# Designing a minibinder against a DUF5133 domain-containing protein

A tyrosine on a target helix marks the middle of this binding site, with small side chains nearby and charged residues to either side. The target is a DUF5133 domain-containing protein from Streptomycetaceae, possibly a single domain of it, and the binder is a 91-residue minibinder.

Target sequence: MLIAHPDVLRELVDRYTTLQARAGSGEPGPELRRRLEDTAYTLCVSTGTRTVDRALAEARRRLASAPGPAGPAVPDALSGTAAAAG

Starting binder sequence: SEEEVRRIKRVLFYILEQYGLPEGTPEEEMAKKYIERLKKIESIEDLIKFLKFLIKKFKELAKNSSPEKAEALLMFVSNFEFPLEDLEELQ

The two are predicted to dock like this:
């Protein structure tokens, strides 16, 4: 099972939510569909779940138990994720 | 399909670059080298072989690490076991 840094999970959830809203009820174009699929899959991998709905639920569950942005100093991937993003 | 392979490669790059392995560690150096190898992989067969190799190397590192670090490394390894299963189903 993968445990991702809370900031990474928050970014993935926000990105998926935004992309889904942009897709709306219509069929998304190829670029939007690709971004949706990439984000959904990354959420699945990051949470160890097999559907995006379960991935979102698990990510939100983990975020609710993390008290704030960046959360407590969790040693795992925290520093590297932030550095790679910058 | 080719799109799914490309998606899996993009996600693997994300994991190796963005998951944030601690700077200055052996696992970070391994990830940097594996990123370069991943760039050159074009076939599903080679990607499967690459993931199996990568999983083995990180598990070996975990065996030689403290229990806390080993647990974190094994959690990191699951990021590659997940897409490996998907790639094998595409075969």

That tyrosine is Tyr41. The starting binder meets it with Arg7, Ile8 and Val11 from helix 1, and with Phe82, Pro83 and Asp86 from helix 4. All structures and outcomes here are computed, and no binding has been measured. Every swap is in the binder, and each variant is compared with the parent sequence, meaning the best design up to that point.

## 1. Asn79 to Ser

Swapping Asn79 to Ser in helix 4 gives a predicted gain. Asparagine rests against target Val45, whereas serine only grazes it, and the binder shifts. The smaller side chain may let the binder settle more comfortably. Ser79 is carried forward.

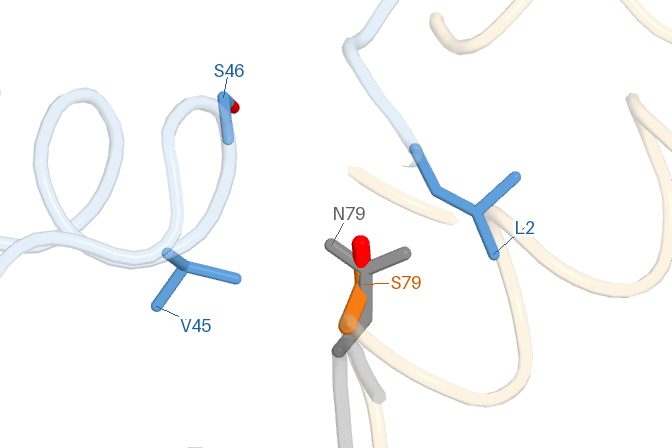
Asn79 to Ser, with the old side chain in gray, the new one in orange, and target Leu2, Val45 and Ser46 in blue. In every panel, a dashed line is a polar contact in that particular model; the text goes by what most predictions agree on, which may be fewer bonds.

## 2. Tyr19 to Gln

With the loop swap Tyr19 to Gln, the variant is predicted to bind more weakly. In the parent sequence, tyrosine lies against target Ala4 and Val8 and hydrogen-bonds to Ser46. Glutamine touches target Leu2 instead, and probably cannot replace a nonpolar ring tipped with a hydroxyl. Tyr19 stays.

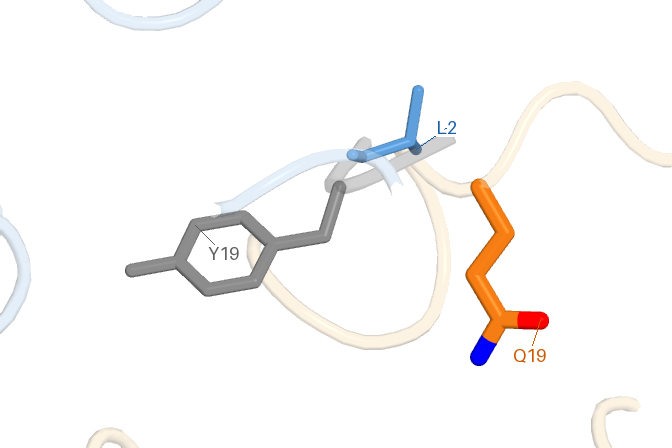
Tyr19 to Gln beside target Leu2, with the old binder overlaid on the new pose.

## 3. Leu73 to Tyr and Ser78 to Asp

Leu73 to Tyr and Ser78 to Asp, both in helix 4, together improve the modelled interface. Tyrosine reaches target Met1 where leucine has no lasting contact, while aspartate gives up serine's faint touch on target Leu2.

As the binder moves, its Gln18 gains a backbone-to-backbone hydrogen bond with target Leu2 and meets Val8. Binder Tyr19 trades target Ala4, Val8 and Ser46 for Met1. Neither swap can be credited alone, and both are kept.

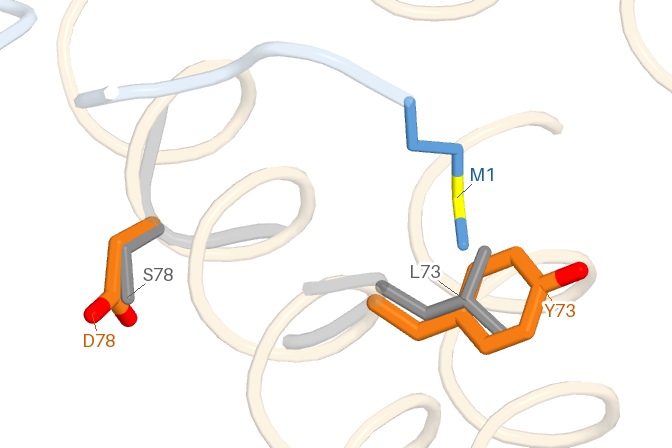
Leu73 to Tyr and Ser78 to Asp with target Met1, the old binder overlaid on the new pose.

## 4. Glu17 to Asn

Glu17 to Asn in helix 1 brings a predicted loss. Glutamate only brushes target Pro75 and Ala77, and asparagine has no stable partner, so the cause may be the accompanying shift. Binder Gln18 loses its hold on target Leu2 and Val8, and Tyr19 leaves target Met1. New contacts from binder Tyr19 to target Ser46, and from binder Met75 to target Ile3, apparently do not compensate. Glu17 remains.

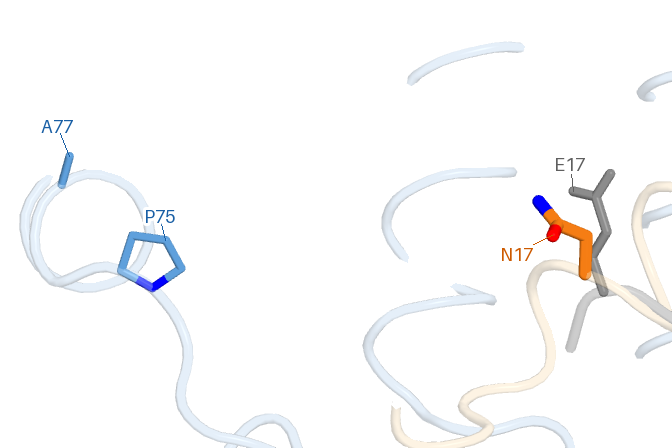
Glu17 to Asn with target Pro75 and Ala77.

## 5. Ile8 to Val and Lys69 to Met

The variant carrying Ile8 to Val in helix 1 and Lys69 to Met in helix 4 is expected to be a weaker binder. Valine, a carbon smaller, hardly reaches target Tyr41, while either side chain at position 69 touches target Met1. Binder Arg7 also loses its salt bridges to target Glu37 and Asp38. A looser helix 1 is a plausible cause, though the swaps are not tested separately. Both are dropped.

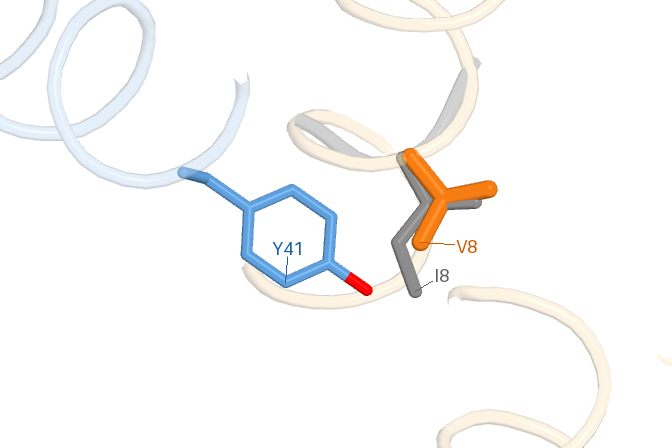
Ile8 to Val beside target Tyr41.

## 6. Phe13 to Arg and Ile35 to Val

Combining Phe13 to Arg in helix 1 with Ile35 to Val in helix 2 yields a variant predicted to bind more tightly. Arginine reaches target Ala77, where phenylalanine has no consistent contact. Position 35 stays out of the interface.

In the adjusted pose, binder Tyr14 meets target Asp76, and binder Tyr19 returns from target Met1 to Val8 and Ser46. Binder Gln18 lets go of target Leu2 and Val8, so its backbone hydrogen bond seems dispensable. Engaging the target loop around Ala77 may explain the gain, although an indirect effect of Val35 is possible. Both swaps join the parent sequence.

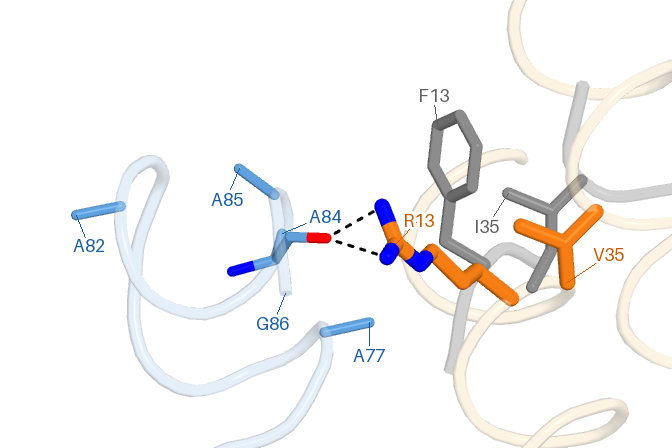
Phe13 to Arg and Ile35 to Val with target Ala77, Ala82, Ala84, Ala85 and Gly86.

## 7. Arg13 to Tyr and Ile15 to Gln

With Arg13 to Tyr and Ile15 to Gln in helix 1, the modelled interface deteriorates sharply. Position 13 moves from target Ala77 to Ala85. Glutamine skims target Ile3, Val45 and Ser46, where isoleucine skims only Val45. Binder Phe76 gains target Ile3, but binder Arg7 and Tyr14 no longer rest on target Glu37 and Asp76, respectively. Either a poorer hold on the loop or a polar group at position 15 could be responsible. Neither swap is kept.

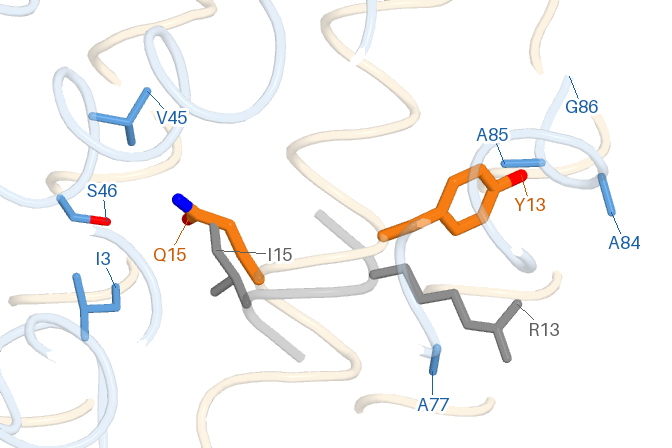
Arg13 to Tyr and Ile15 to Gln with target residues including Ile3, Val45, Ser46, Ala77 and Ala85.

## 8. Arg10 to His

Arg10 to His in helix 1 is expected to make a weaker binder. Arginine forms a salt bridge with target Asp38, despite lying near the like-charged target Arg34. Histidine, shorter and mostly neutral, touches Asp38 without that bridge. Binder Arg13 and Tyr14 also slip off the target loop at Asp76 to Leu78, and binder Glu3 and Arg6 approach like charges on the target. The swap is set aside.

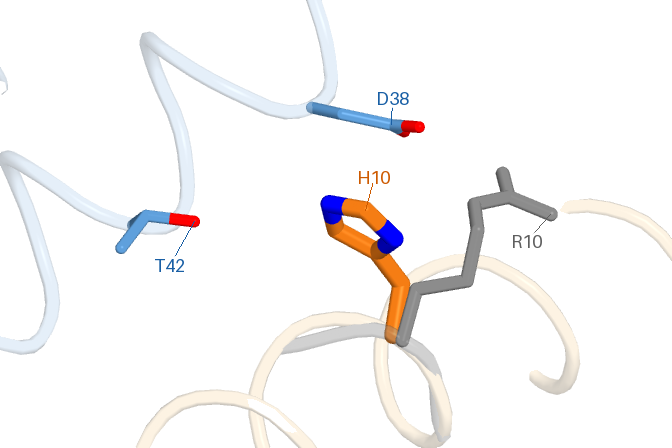
Arg10 to His with target Asp38 and Thr42, the old binder overlaid on the new pose.

## 9. Arg10 to Glu

Reversing the charge with Arg10 to Glu produces a predicted loss. Glutamate could in principle pair with target Arg34, but it finds no lasting contact, perhaps because target Asp38 repels it. Binder Arg6 takes up a salt bridge to Asp38, yet the contacts with the target loop again disappear. Arg10 therefore seems to help position the helix as well as supply charge, and it stays.

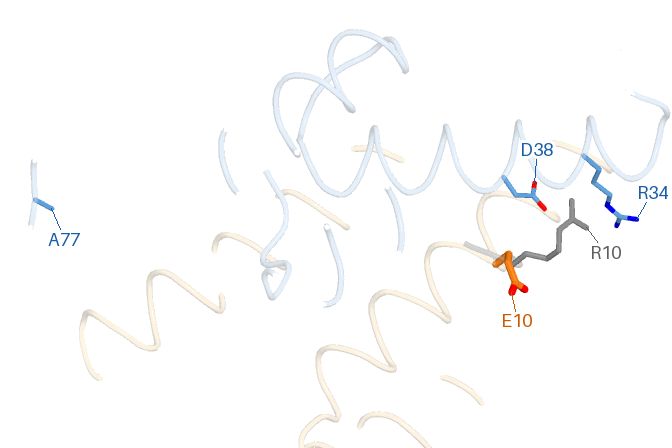
Arg10 to Glu with target Arg34, Asp38 and Ala77.

## 10. Val11 to Ile and Phe82 to Trp

Val11 to Ile together with Phe82 to Trp causes a large predicted loss. In the parent sequence, Val11 sits on target Tyr41 and Thr42, and Phe82 nestles among target Tyr41, Cys44, Val45, Gly48, Thr49 and Arg50. The variant cannot be placed reliably, so there are no new contacts to interpret. Both swaps add bulk near Tyr41, which suggests crowding, and both are discarded.

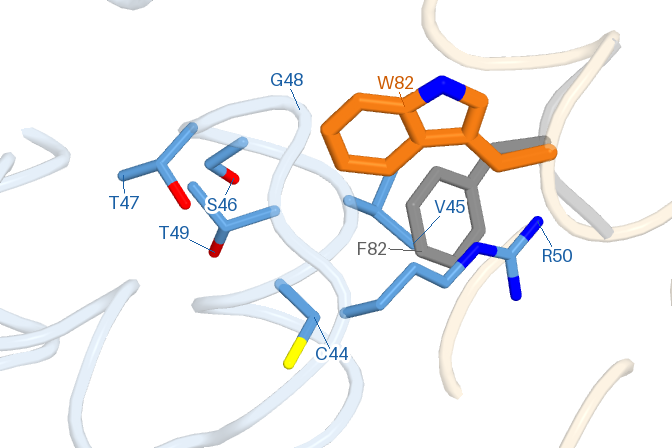
Phe82 to Trp with target Cys44 through Arg50, the variant overlaid on the earlier design's pose.

## 11. Tyr14 to Gln and Ile15 to Phe

Pairing Tyr14 to Gln with Ile15 to Phe in helix 1 is expected to give a much weaker binder. Tyrosine spans target Val8, Leu12, Thr42, Asp76 and Leu78, whereas glutamine merely grazes Thr42. Phenylalanine gains target Ser46, but binder Arg13 leaves target Ala77. Losing a ring that links distant parts of the target chain is the likelier cause, though it is not isolated. The parent sequence stands.

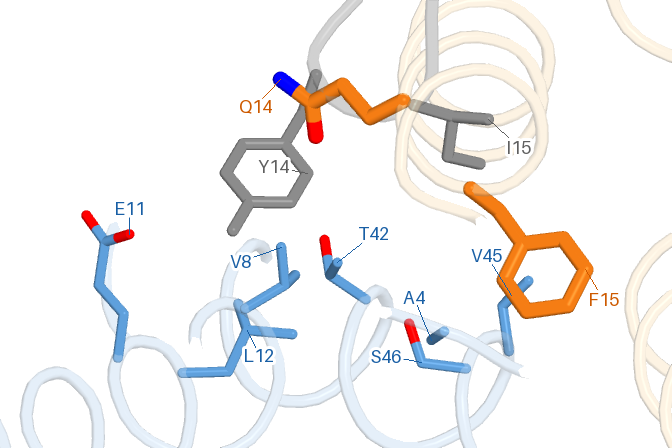
Tyr14 to Gln and Ile15 to Phe with target residues including Val8, Leu12, Thr42 and Ser46.

## 12. Tyr19 to His and Glu71 to Phe

When Tyr19 to His accompanies Glu71 to Phe in helix 4, the modelled interface deteriorates greatly. Histidine keeps neither the contact with target Val8 nor the hydrogen bond to Ser46. Phenylalanine newly reaches target Met1, but binder Arg13 and Tyr14 lose the target loop. As with glutamine, a smaller polar residue may suit position 19 poorly, although Phe71 could share the blame. Neither swap is retained.

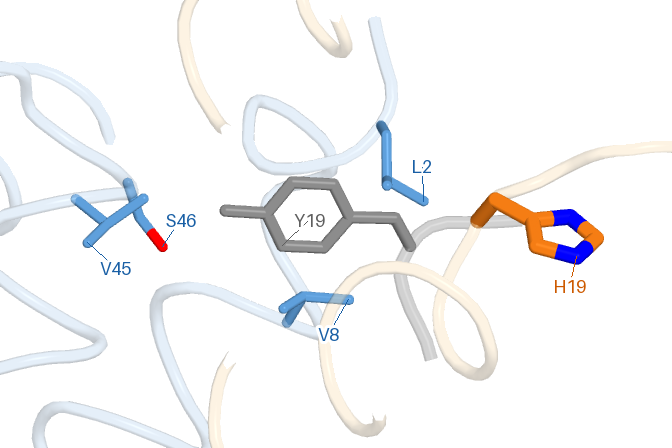
Tyr19 to His with target Leu2, Val8, Val45 and Ser46.

## 13. Asp78 to Pro and Phe82 to Arg

The helix 4 variant with Asp78 to Pro and Phe82 to Arg is predicted to bind more weakly. In the parent sequence, Asp78 now touches target Leu2 and Phe82 sits beside target Tyr41. Neither replacement holds a contact, and the binder docks differently. Proline may distort the helix, and arginine may be unwelcome near target Arg50, but the new pose obscures the cause. Both are dropped.

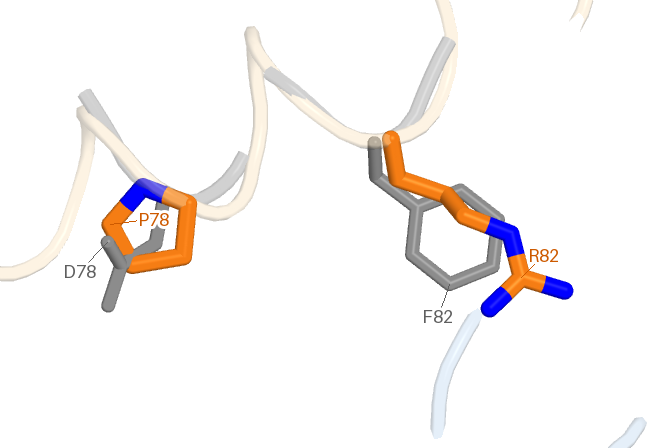
Asp78 to Pro and Phe82 to Arg, with the old binder overlaid on the new pose and no target residue near enough to draw.

## 14. Val11 to Glu and Asp78 to Leu

Val11 to Glu plus Asp78 to Leu amounts to a predicted loss. The binder adopts another pose, with position 11 off target Tyr41 and Thr42 and position 78 off target Leu2. Burying a charge in valine's place would probably be costly, though the leucine may also contribute. The parent sequence is unchanged.

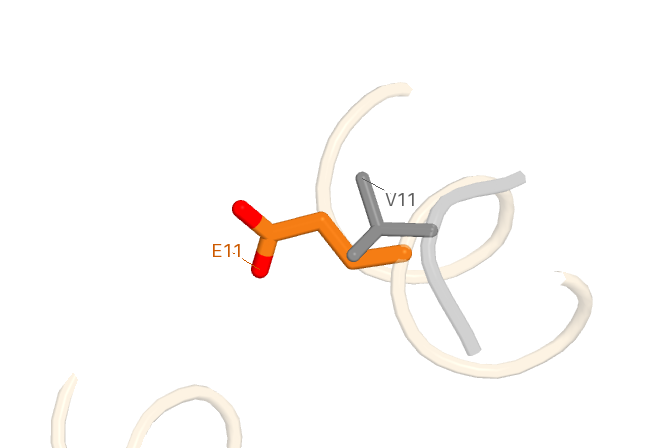
Val11 to Glu, with the old binder overlaid on the new pose and no target residue within drawing range.

## 15. Phe82 to Ile

With Phe82 to Ile alone, the variant is predicted to bind far more weakly. Isoleucine keeps most of the ring's neighbours but misses target Cys44. The binder shifts, gaining contacts with target Val45 and Met1 while losing packing against Glu37, Asp76 and Ala77. Hydrophobicity alone seems insufficient here, and the flat ring may set how the whole binder sits. Phe82 stays.

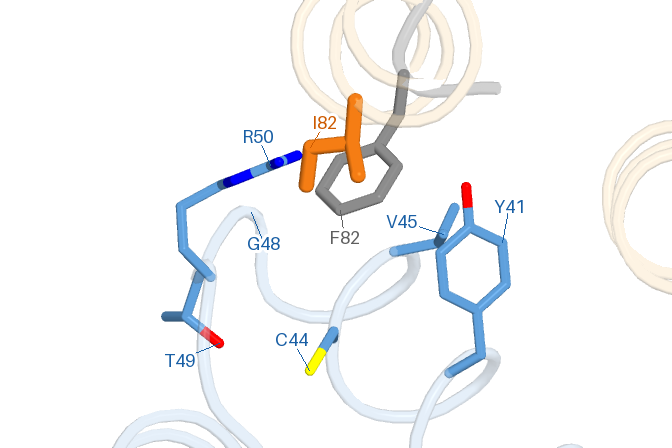
Phe82 to Ile among target Tyr41, Cys44, Val45, Gly48, Thr49 and Arg50.

## 16. Arg10 to Tyr and Asp86 to Tyr

Arg10 to Tyr with Asp86 to Tyr leads to a steep predicted loss. In the parent sequence, Arg10 pairs with target Asp38, while Asp86 pairs with target Arg50 and hydrogen-bonds to Tyr41. The variant has no dependable pose. Uncharged tyrosines cannot form those salt bridges, which may explain the result, but the two effects cannot be separated. Neither swap is adopted.

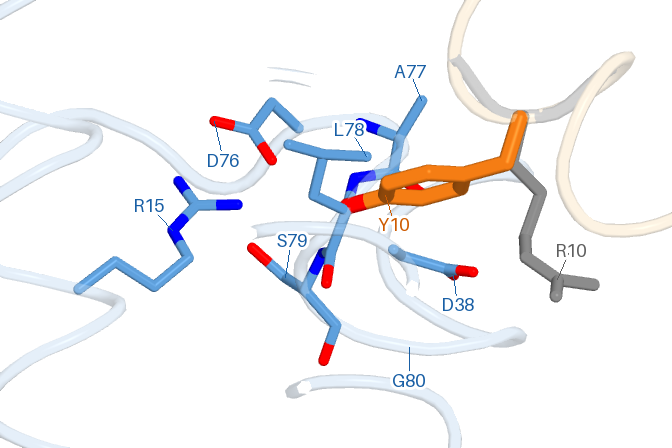
Arg10 to Tyr with target Arg15, Asp38 and Asp76 through Gly80, the variant overlaid on the earlier design's pose.

## What the predictions favor

Variant 6 is the best overall and is expected to be a much stronger binder than the start. It carries Phe13 to Arg, Ile35 to Val, Leu73 to Tyr, Ser78 to Asp and Asn79 to Ser.

Final binder sequence: SEEEVRRIKRVLRYILEQYGLPEGTPEEEMAKKYVERLKKIESIEDLIKFLKFLIKKFKELAKNSSPEKAEAYLMFVDSFEFPLEDLEELQ

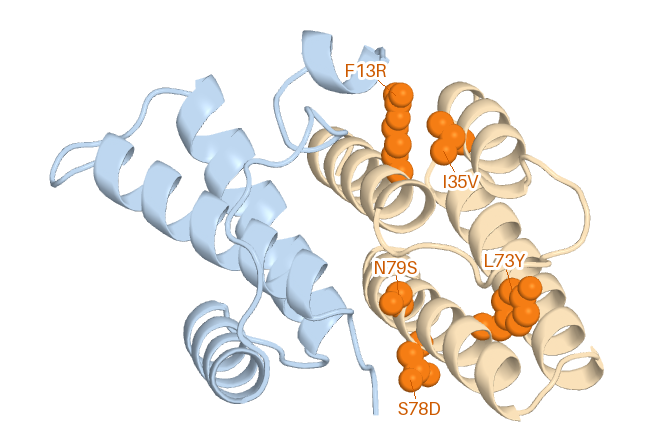
The whole final complex, with the target in pale blue, the binder in pale orange, and side chains that differ from the start as orange spheres.

The predictions favor a close nonpolar fit around target Tyr41, supplied by binder Ile8, Val11, Pro83 and especially the ring of Phe82. Complementary charges flank it: binder Arg7 and Arg10 face the target's acidic Glu37 and Asp38 patch, and binder Glu85 and Asp86 face target Arg50. Farther out, the favored binder has a broad aromatic ring at 14, a hydrogen-bonding tyrosine at 19, a small serine at 79, and Arg13 reaching the target loop at Ala77.

Single swaps argue against histidine or glutamate at binder position 10, asparagine at 17, glutamine at 19 and isoleucine at 82. Paired swaps suggest, less firmly, avoiding extra bulk or charge at 11 and 82, smaller side chains at 8 and 14, and removal of the acid at 86.